Side-chain changes in a minibinder against a PLAT domain-containing protein

The target is a PLAT domain-containing protein from Euteleostomi, possibly a single domain of it.

Target sequence: MEEYNVTIATGTSEYSGTNNYIYITLVGEKGDSEKTTLDNPGLDFCRGAVDEYKVCSPAPLGRVLLVRLEKQRYWVEDNWFCLYVTVTPSGGGTTLTFPCYRWLIGNVKVELREGTGKW

Starting binder sequence: MAKAILERVGEDAYVYFINEKGEKMEFDLEEMVEFSEEEKLEVLKHMSELFGAKVDKYELINN

Predicted starting complex, target first:
Amino acid sequence: MEEYNVTIATGTSEYSGTNNYIYITLVGEKGDSEKTTLDNPGLDFCRGAVDEYKVCSPAPLGRVLLVRLEKQRYWVEDNWFCLYVTVTPSGGGTTLTFPCYRWLIGNVKVELREGTGKW
Amino acid sequence: MAKAILERVGEDAYVYFINEKGEKMEFDLEEMVEFSEEEKLEVLKHMSELFGAKVDKYELINN
Repeated sequence: MEEYNVTIATGTSEYSGTNNYIYITLVGEKGDSEKTTLDNPGLDFCRGAVDEYKVCSPAPLGRVLLVRLEKQRYWVEDNWFCLYVTVTPSGGGTTLTFPCYRWLIGNVKVELREGTGKW
Repeated sequence: MAKAILERVGEDAYVYFINEKGEKMEFDLEEMVEFSEEEKLEVLKHMSELFGAKVDKYELINN
């Protein structure tokens, strides 16, 4: 059992947030996590929010290479402006950052590459 | 002079920061839905802060 702290930032402009279902898969060197619904008590993915989630994998992933986000309609379809995702092993270690900076329009899946932030 | 640049090449979008030594920090945002000029500048500013790239100038380039 591996546990990751995942943060997701939503854009600050009008209508950036979403009420649709958001799922995440962590794609690692050794395999993928199961697809996980990102849902905390209260509202998720409000305009300007930085939300934090625990995401678990039954098996080790190795270094997380890609983050897959999936948005699926719930009741009313909307659009989501996602800024970035971070992934940090709960036991400690390096935080990896995955820039998004995209509108997720309607029902969609996107894969995010790590931005290392190195010169 | 250190710069932050958002460059559009067709539907693709790239962000890069160039420091005074001429070194680059580059990001491929792959595809980008149409953004206003204001939104593009906000992306550049946000990314410069997120990745700790201190810059003096922001540029938008379409090719």

All structures here are computed rather than measured, so read every effect on binding as a prediction.

1. In a binder loop, E31 grazes target R102 and V33 has no lasting contact with the target. Does E31Q/V33T weaken or strengthen predicted binding? It strengthens it. Q31 stays at the fringe of R102, while T33 rests against target W103 and hydrogen-bonds to its backbone, and binder F35 gains contact with target Y101. Threonine offers a hydroxyl on a valine-sized side chain, which plausibly explains the gain, though neither change is tested alone here. This mutant becomes the parent sequence.

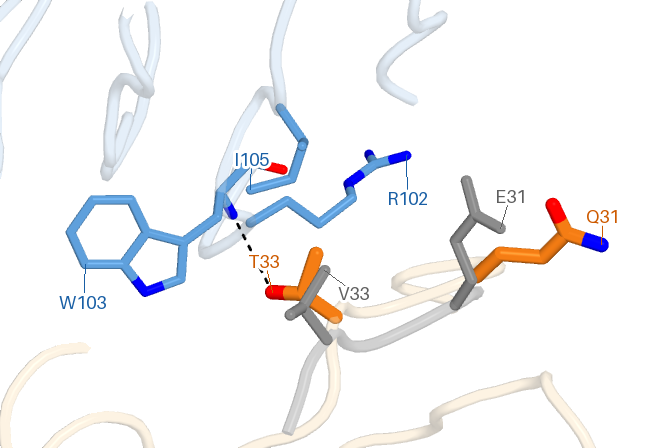
E31Q/V33T beside target R102, W103 and I105, with old side chains in gray, new ones in orange and target residues in blue. Here and below, any dashes link polar atoms that lie close in one sampled model; the text goes by what most predictions agree on, which may be fewer bonds.

2. Binder F17 and E23, on the second and third strands, both lie against target W119. Is F17I/E23M predicted to bind better or worse than the parent sequence? Far worse. The mutant has no reliable modelled placement on the target. Losing an aromatic partner for the tryptophan may be the cause, but the two changes cannot be separated.

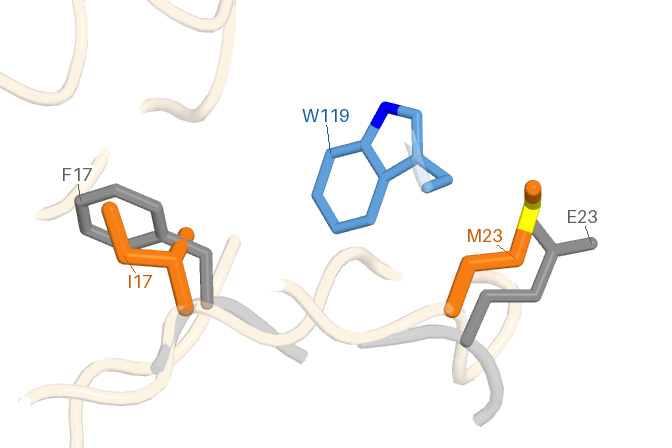
F17I/E23M overlaid on the parent's pose, next to target W119.

3. Binder loop residue M32 only brushes target Y101 and R102. Is there any predicted benefit from M32D? None; it is a liability. D32 makes no persistent contact. Binder L29 gains a backbone hydrogen bond to target R102, but binder T33 loses its bond to target W103, and binder F35 leaves target Y101. Methionine may help hold the loop in a shape that lets its neighbours engage.

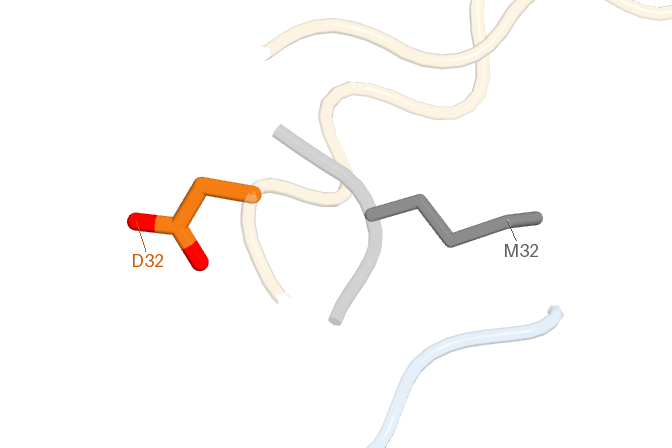
M32D, with the parent overlaid on the mutant's pose and no target residue near enough to draw.

4. F51, on the binder's helix, sits against target T97, P99, G115 and G117. What is the expected affinity change for F51D? A large decrease, and no dependable bound arrangement emerges. Proline and glycines offer a surface that a flat ring can cover well, whereas a short carboxylate would probably shed water there with no positive charge to repay it.

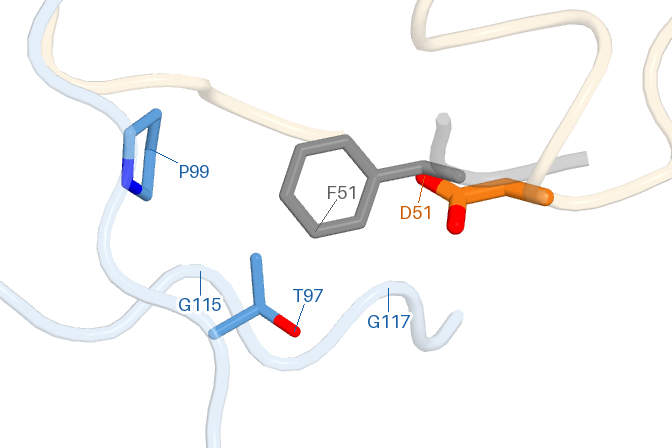
F51D overlaid on the parent's pose, among target T97, P99, G115 and G117.

5. Binder loop residue A53 touches target W119. Does A53V weaken or strengthen modelled binding? It strengthens it. V53 meets the same tryptophan, and its extra methyl groups probably cover the ring more fully. The change is carried into the parent sequence.

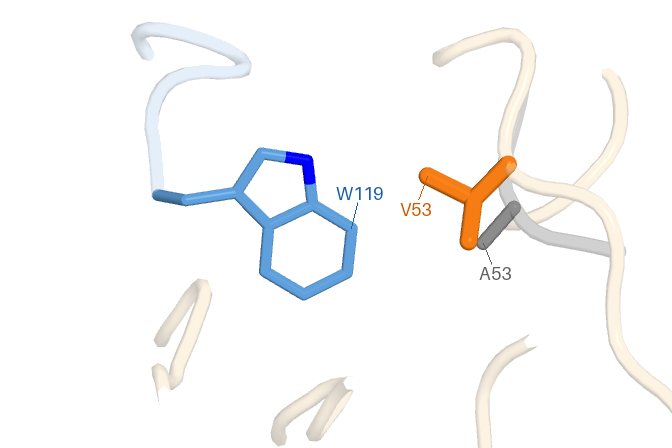
A53V next to target W119.

6. Binder Q31 lies just within reach of target R102. Does Q31E, which restores the starting residue, leave predicted binding better or worse? Neither; it looks about equal, and the parent sequence keeps Q31. E31 is just as marginal to the arginine, so its charge seems to add little. This points to V33T as the useful change in mutant 1.

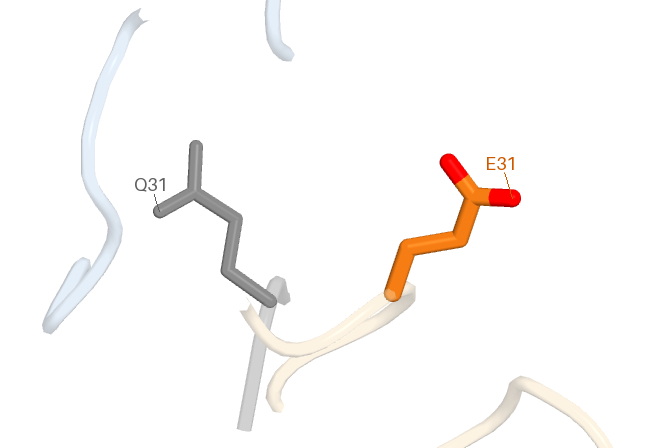
Q31E, with the parent overlaid on the mutant's pose and no target residue near enough to draw.

7. Binder Q31 skims target R102, while L50 on the binder's helix leans on target Y84 and T97. Does Q31Y/L50A bring any computed binding benefit? No, it does great harm. Y31 remains peripheral, A50 only grazes target Y101, and binder D28 no longer lies against target R113. Shortening the leucine likely removes useful nonpolar contact, although the tyrosine may share the blame.

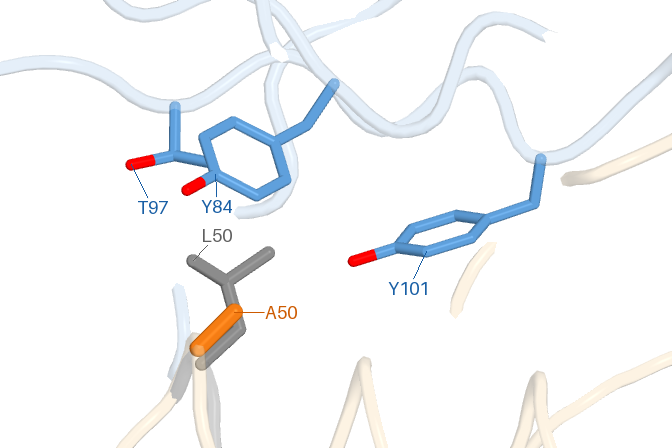
L50A with target Y84, T97 and Y101.

8. A2, on the binder's first strand, makes glancing contact with target W119. How is affinity expected to change with A2W? It falls sharply, and the binder cannot be placed with confidence. There may be no room for so large a ring, either beside W119 or within the binder's own fold.

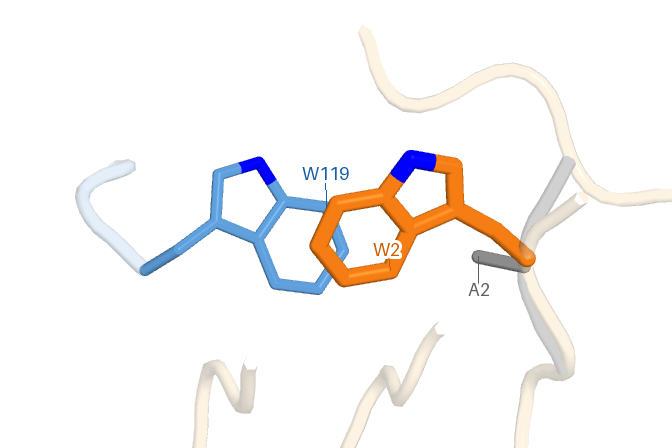
A2W overlaid on the parent's pose, near target W119.

9. N19, on the binder's second strand, rests on target W119. Does N19Y weaken or strengthen predicted binding? It weakens it greatly. Y19 still meets W119, and binder E26, F27 and E39 gain contacts with target K118, G117 and W103, respectively. However, binder F17, M25 and D28 lose their packing against target W119, K118 and R113. The bulky ring seems to displace F17 and shift the neighbouring strand.

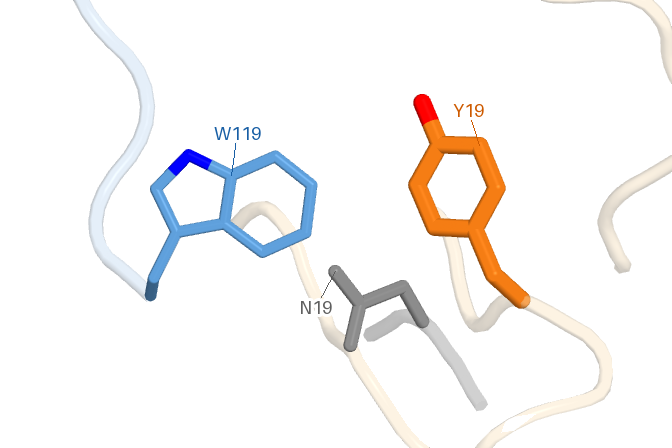
N19Y next to target W119.

10. In the parent sequence, binder N19 presents a neutral amide to target W119. Should N19E bind better or worse? Far worse, by prediction, with no trustworthy pose to inspect. Glutamate is both longer and charged. Together with the tyrosine result, this suggests a site that is particular about size and perhaps about charge.

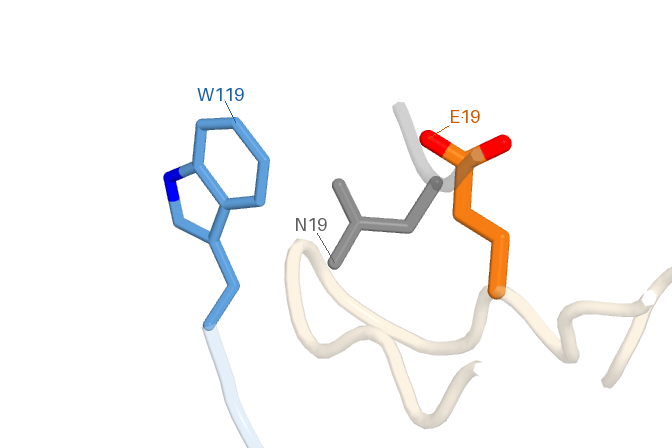
N19E next to target W119.

11. Binder V53 sits against target W119. Is any binding benefit predicted for V53I? No, it is a setback. I53 touches the same residue, so the contacts do not explain the loss. Since valine outranks both alanine and isoleucine, an intermediate size may fit best.

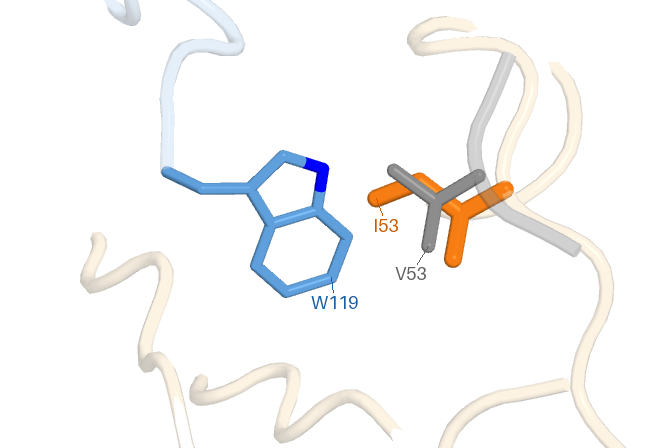
V53I next to target W119.

12. Binder Q31 brushes target R102, and E34 in the same binder loop has no regular partner on the target. What is the expected affinity change for Q31E/E34L? An increase. E31 stays marginal, while L34 settles on target F81 in place of binder F35. Binder F27 and T33 gain contact with target P99 and R102, respectively, and binder E39 hydrogen-bonds to target W103, although binder L50 leaves target T97. Q31E alone is neutral, so the likely source of the gain is the nonpolar leucine meeting an aromatic ring. Both changes enter the parent sequence.

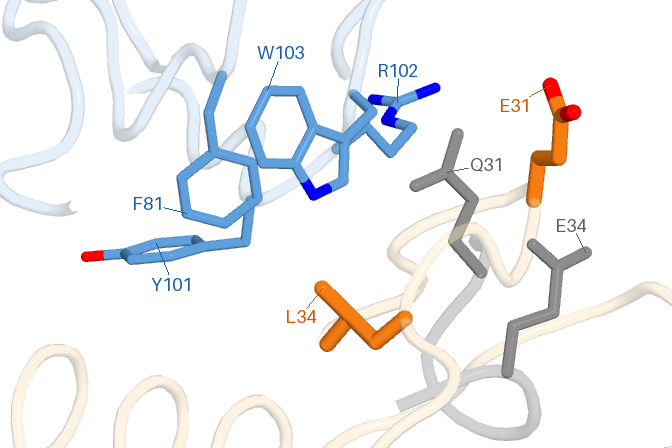
Q31E/E34L with target F81, Y101, R102 and W103.

13. E30, on the binder's third strand, lies against target R102 and forms a salt bridge with target R113, while binder V53 touches target W119. Does E30P/V53E weaken or strengthen modelled binding? It weakens it severely, leaving no convincing bound structure. The pair removes a charge that suits the arginines and adds one beside the tryptophan, and either could be costly.

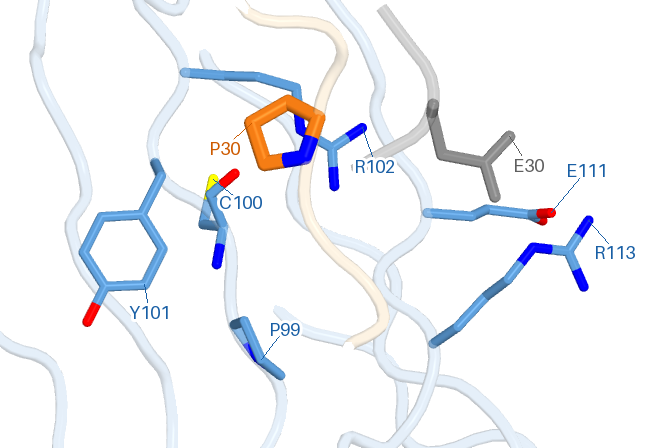
E30P overlaid on the parent's pose, with target P99, C100, Y101, R102, E111 and R113.

14. Binder E30 contacts target R102 and R113 in the parent sequence. Does E30P alone leave predicted binding better or worse? Worse. P30 makes a backbone hydrogen bond to R102 but cannot form the salt bridge. Binder L29 gains contact with target P99 while losing its own bond to R102, and binder T33 also leaves that arginine. Lost charge pairing and a stiffer backbone are plausible causes. The drop is milder than in mutant 13, implying that V53E adds harm there.

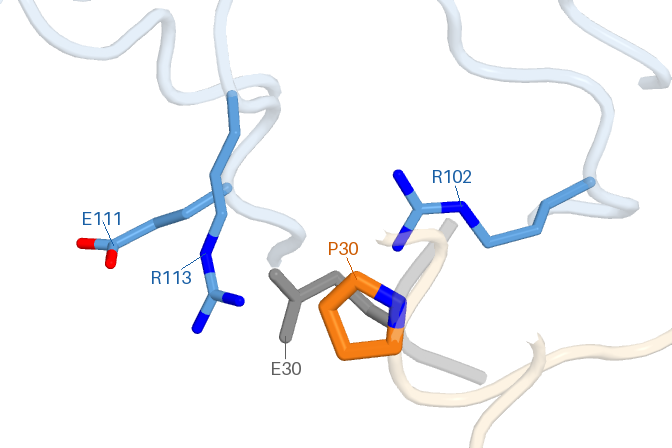
E30P with target R102, E111 and R113.

15. Binder N19 touches target W119, while H46 on the binder's helix nestles among target L83, Y84 and Y101, hydrogen-bonding to the last. Is there any computed benefit from N19V/H46S? None; it is a major liability. V19 loses its hold on W119, and S46 keeps the bond to Y101 but no longer reaches L83 or Y84. Binder F35 gains contact with target F81 and W103, yet the salt bridge from binder D28 to target R113 disappears. Both changed positions give up contact, so both may contribute.

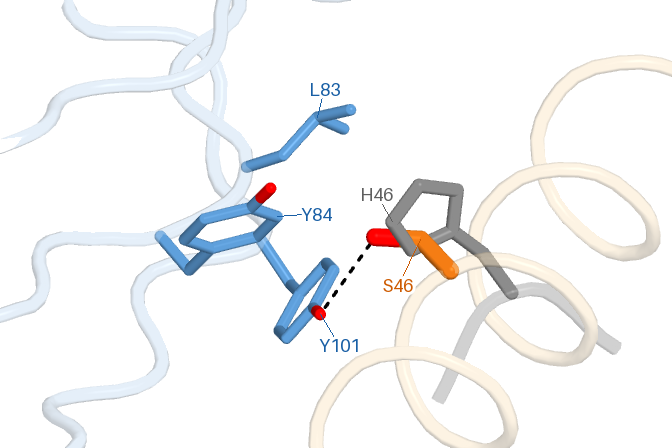
H46S with target L83, Y84 and Y101.

16. I18, on the binder's second strand, grazes target W119, and binder F51 covers target T97, P99, G115 and G117. What should I18Y/F51Q do to affinity? A large decrease is predicted. Y18 stays peripheral, while Q51 trades the ring's broad contact for a hydrogen bond to the G117 backbone. Binder E23 and F27 also part from target W119 and P99, respectively. As with F51D, a polar group seems a poor replacement for the ring, though I18Y is not tested separately.

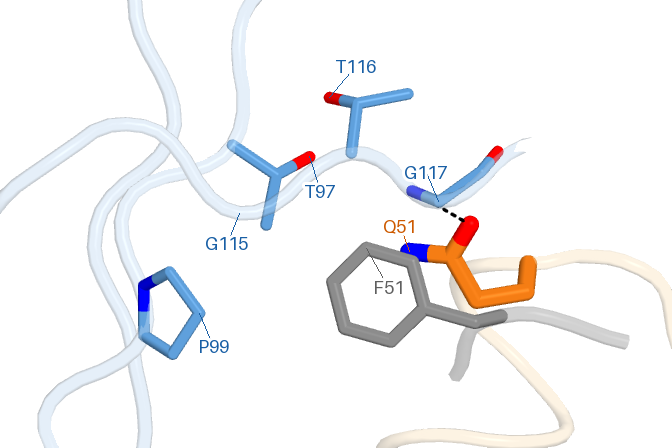
F51Q with target T97, P99, G115, T116 and G117.

17. D28, on the binder's third strand, forms a salt bridge with target R113, and binder F51 lies over the patch around target P99. Does D28Y/F51S weaken or strengthen predicted binding? It weakens it greatly, and no reliable pose is found. The result fits the other losses of the F51 ring, but removing the salt bridge may matter too.

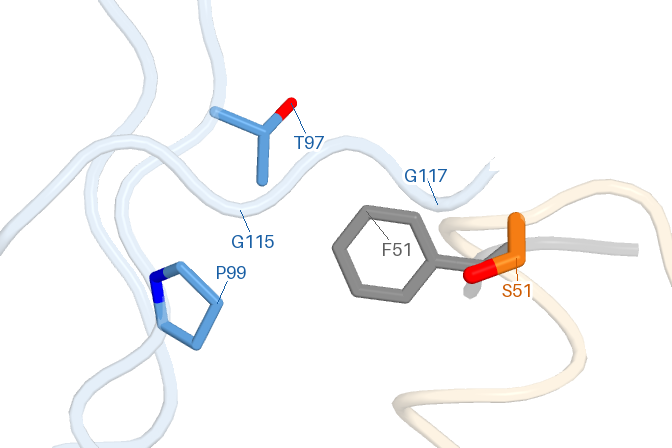
F51S overlaid on the parent's pose, among target T97, P99, G115 and G117.

18. Binder N19 rests on target W119, and V43 on the binder's helix meets target Y101. Is N19D/V43I expected to bind better or worse than the parent sequence? Far worse. Both new residues keep those partners, and binder F35 and L50 gain contacts, while binder F27 leaves target P99 and binder L29 and E30 lose interactions with target R102. These shifts do not clearly explain so large a drop. A charge beside W119 is a reasonable suspect given N19E, but the larger isoleucine cannot be excluded.

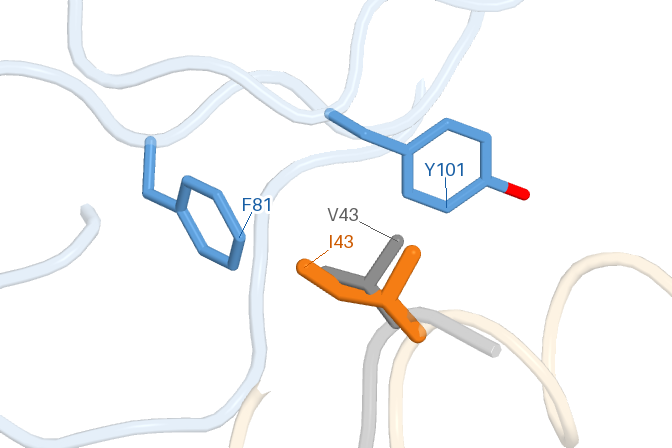
V43I with target F81 and Y101.

The best design is mutant 12, which differs from the start by V33T/E34L/A53V, with position 31 back at glutamate. Its interface is confidently modelled, and it is predicted to bind far better than the start.

Final binder sequence: MAKAILERVGEDAYVYFINEKGEKMEFDLEEMTLFSEEEKLEVLKHMSELFGVKVDKYELINN

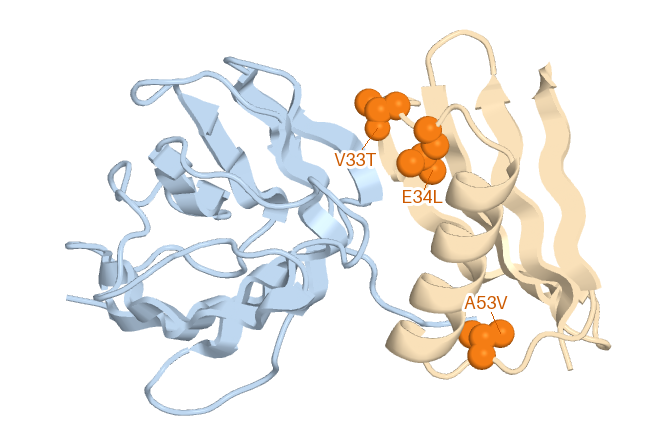
The whole final complex, with the target in pale blue, the binder in pale orange and the V33T/E34L/A53V side chains as orange spheres.

The predictions favor a binder that covers the target's exposed rings with closely fitted side chains. On the binder's helix, they favor phenylalanine at 51 over target T97, P99, G115 and G117. Binder V43, H46, M47 and L50 line the patch around target Y84 and Y101, although none is tested alone. Around target W119, the preferred binder residues are a mid-sized nonpolar valine at 53 and a small, neutral, polar asparagine at 19, alongside F17, E23 and M25.

They also favor acidic binder residues facing target R113, at 30 and probably at 28. In the adjoining binder loop, threonine at 33 supplies a hydrogen bond to the backbone of target W103, leucine at 34 covers target F81, and 31 accepts glutamate or glutamine. They disfavor polar replacements for binder F51, extra bulk at 2 or 19, and new negative charge beside target W119, as well as proline at binder position 30 and aspartate at 32.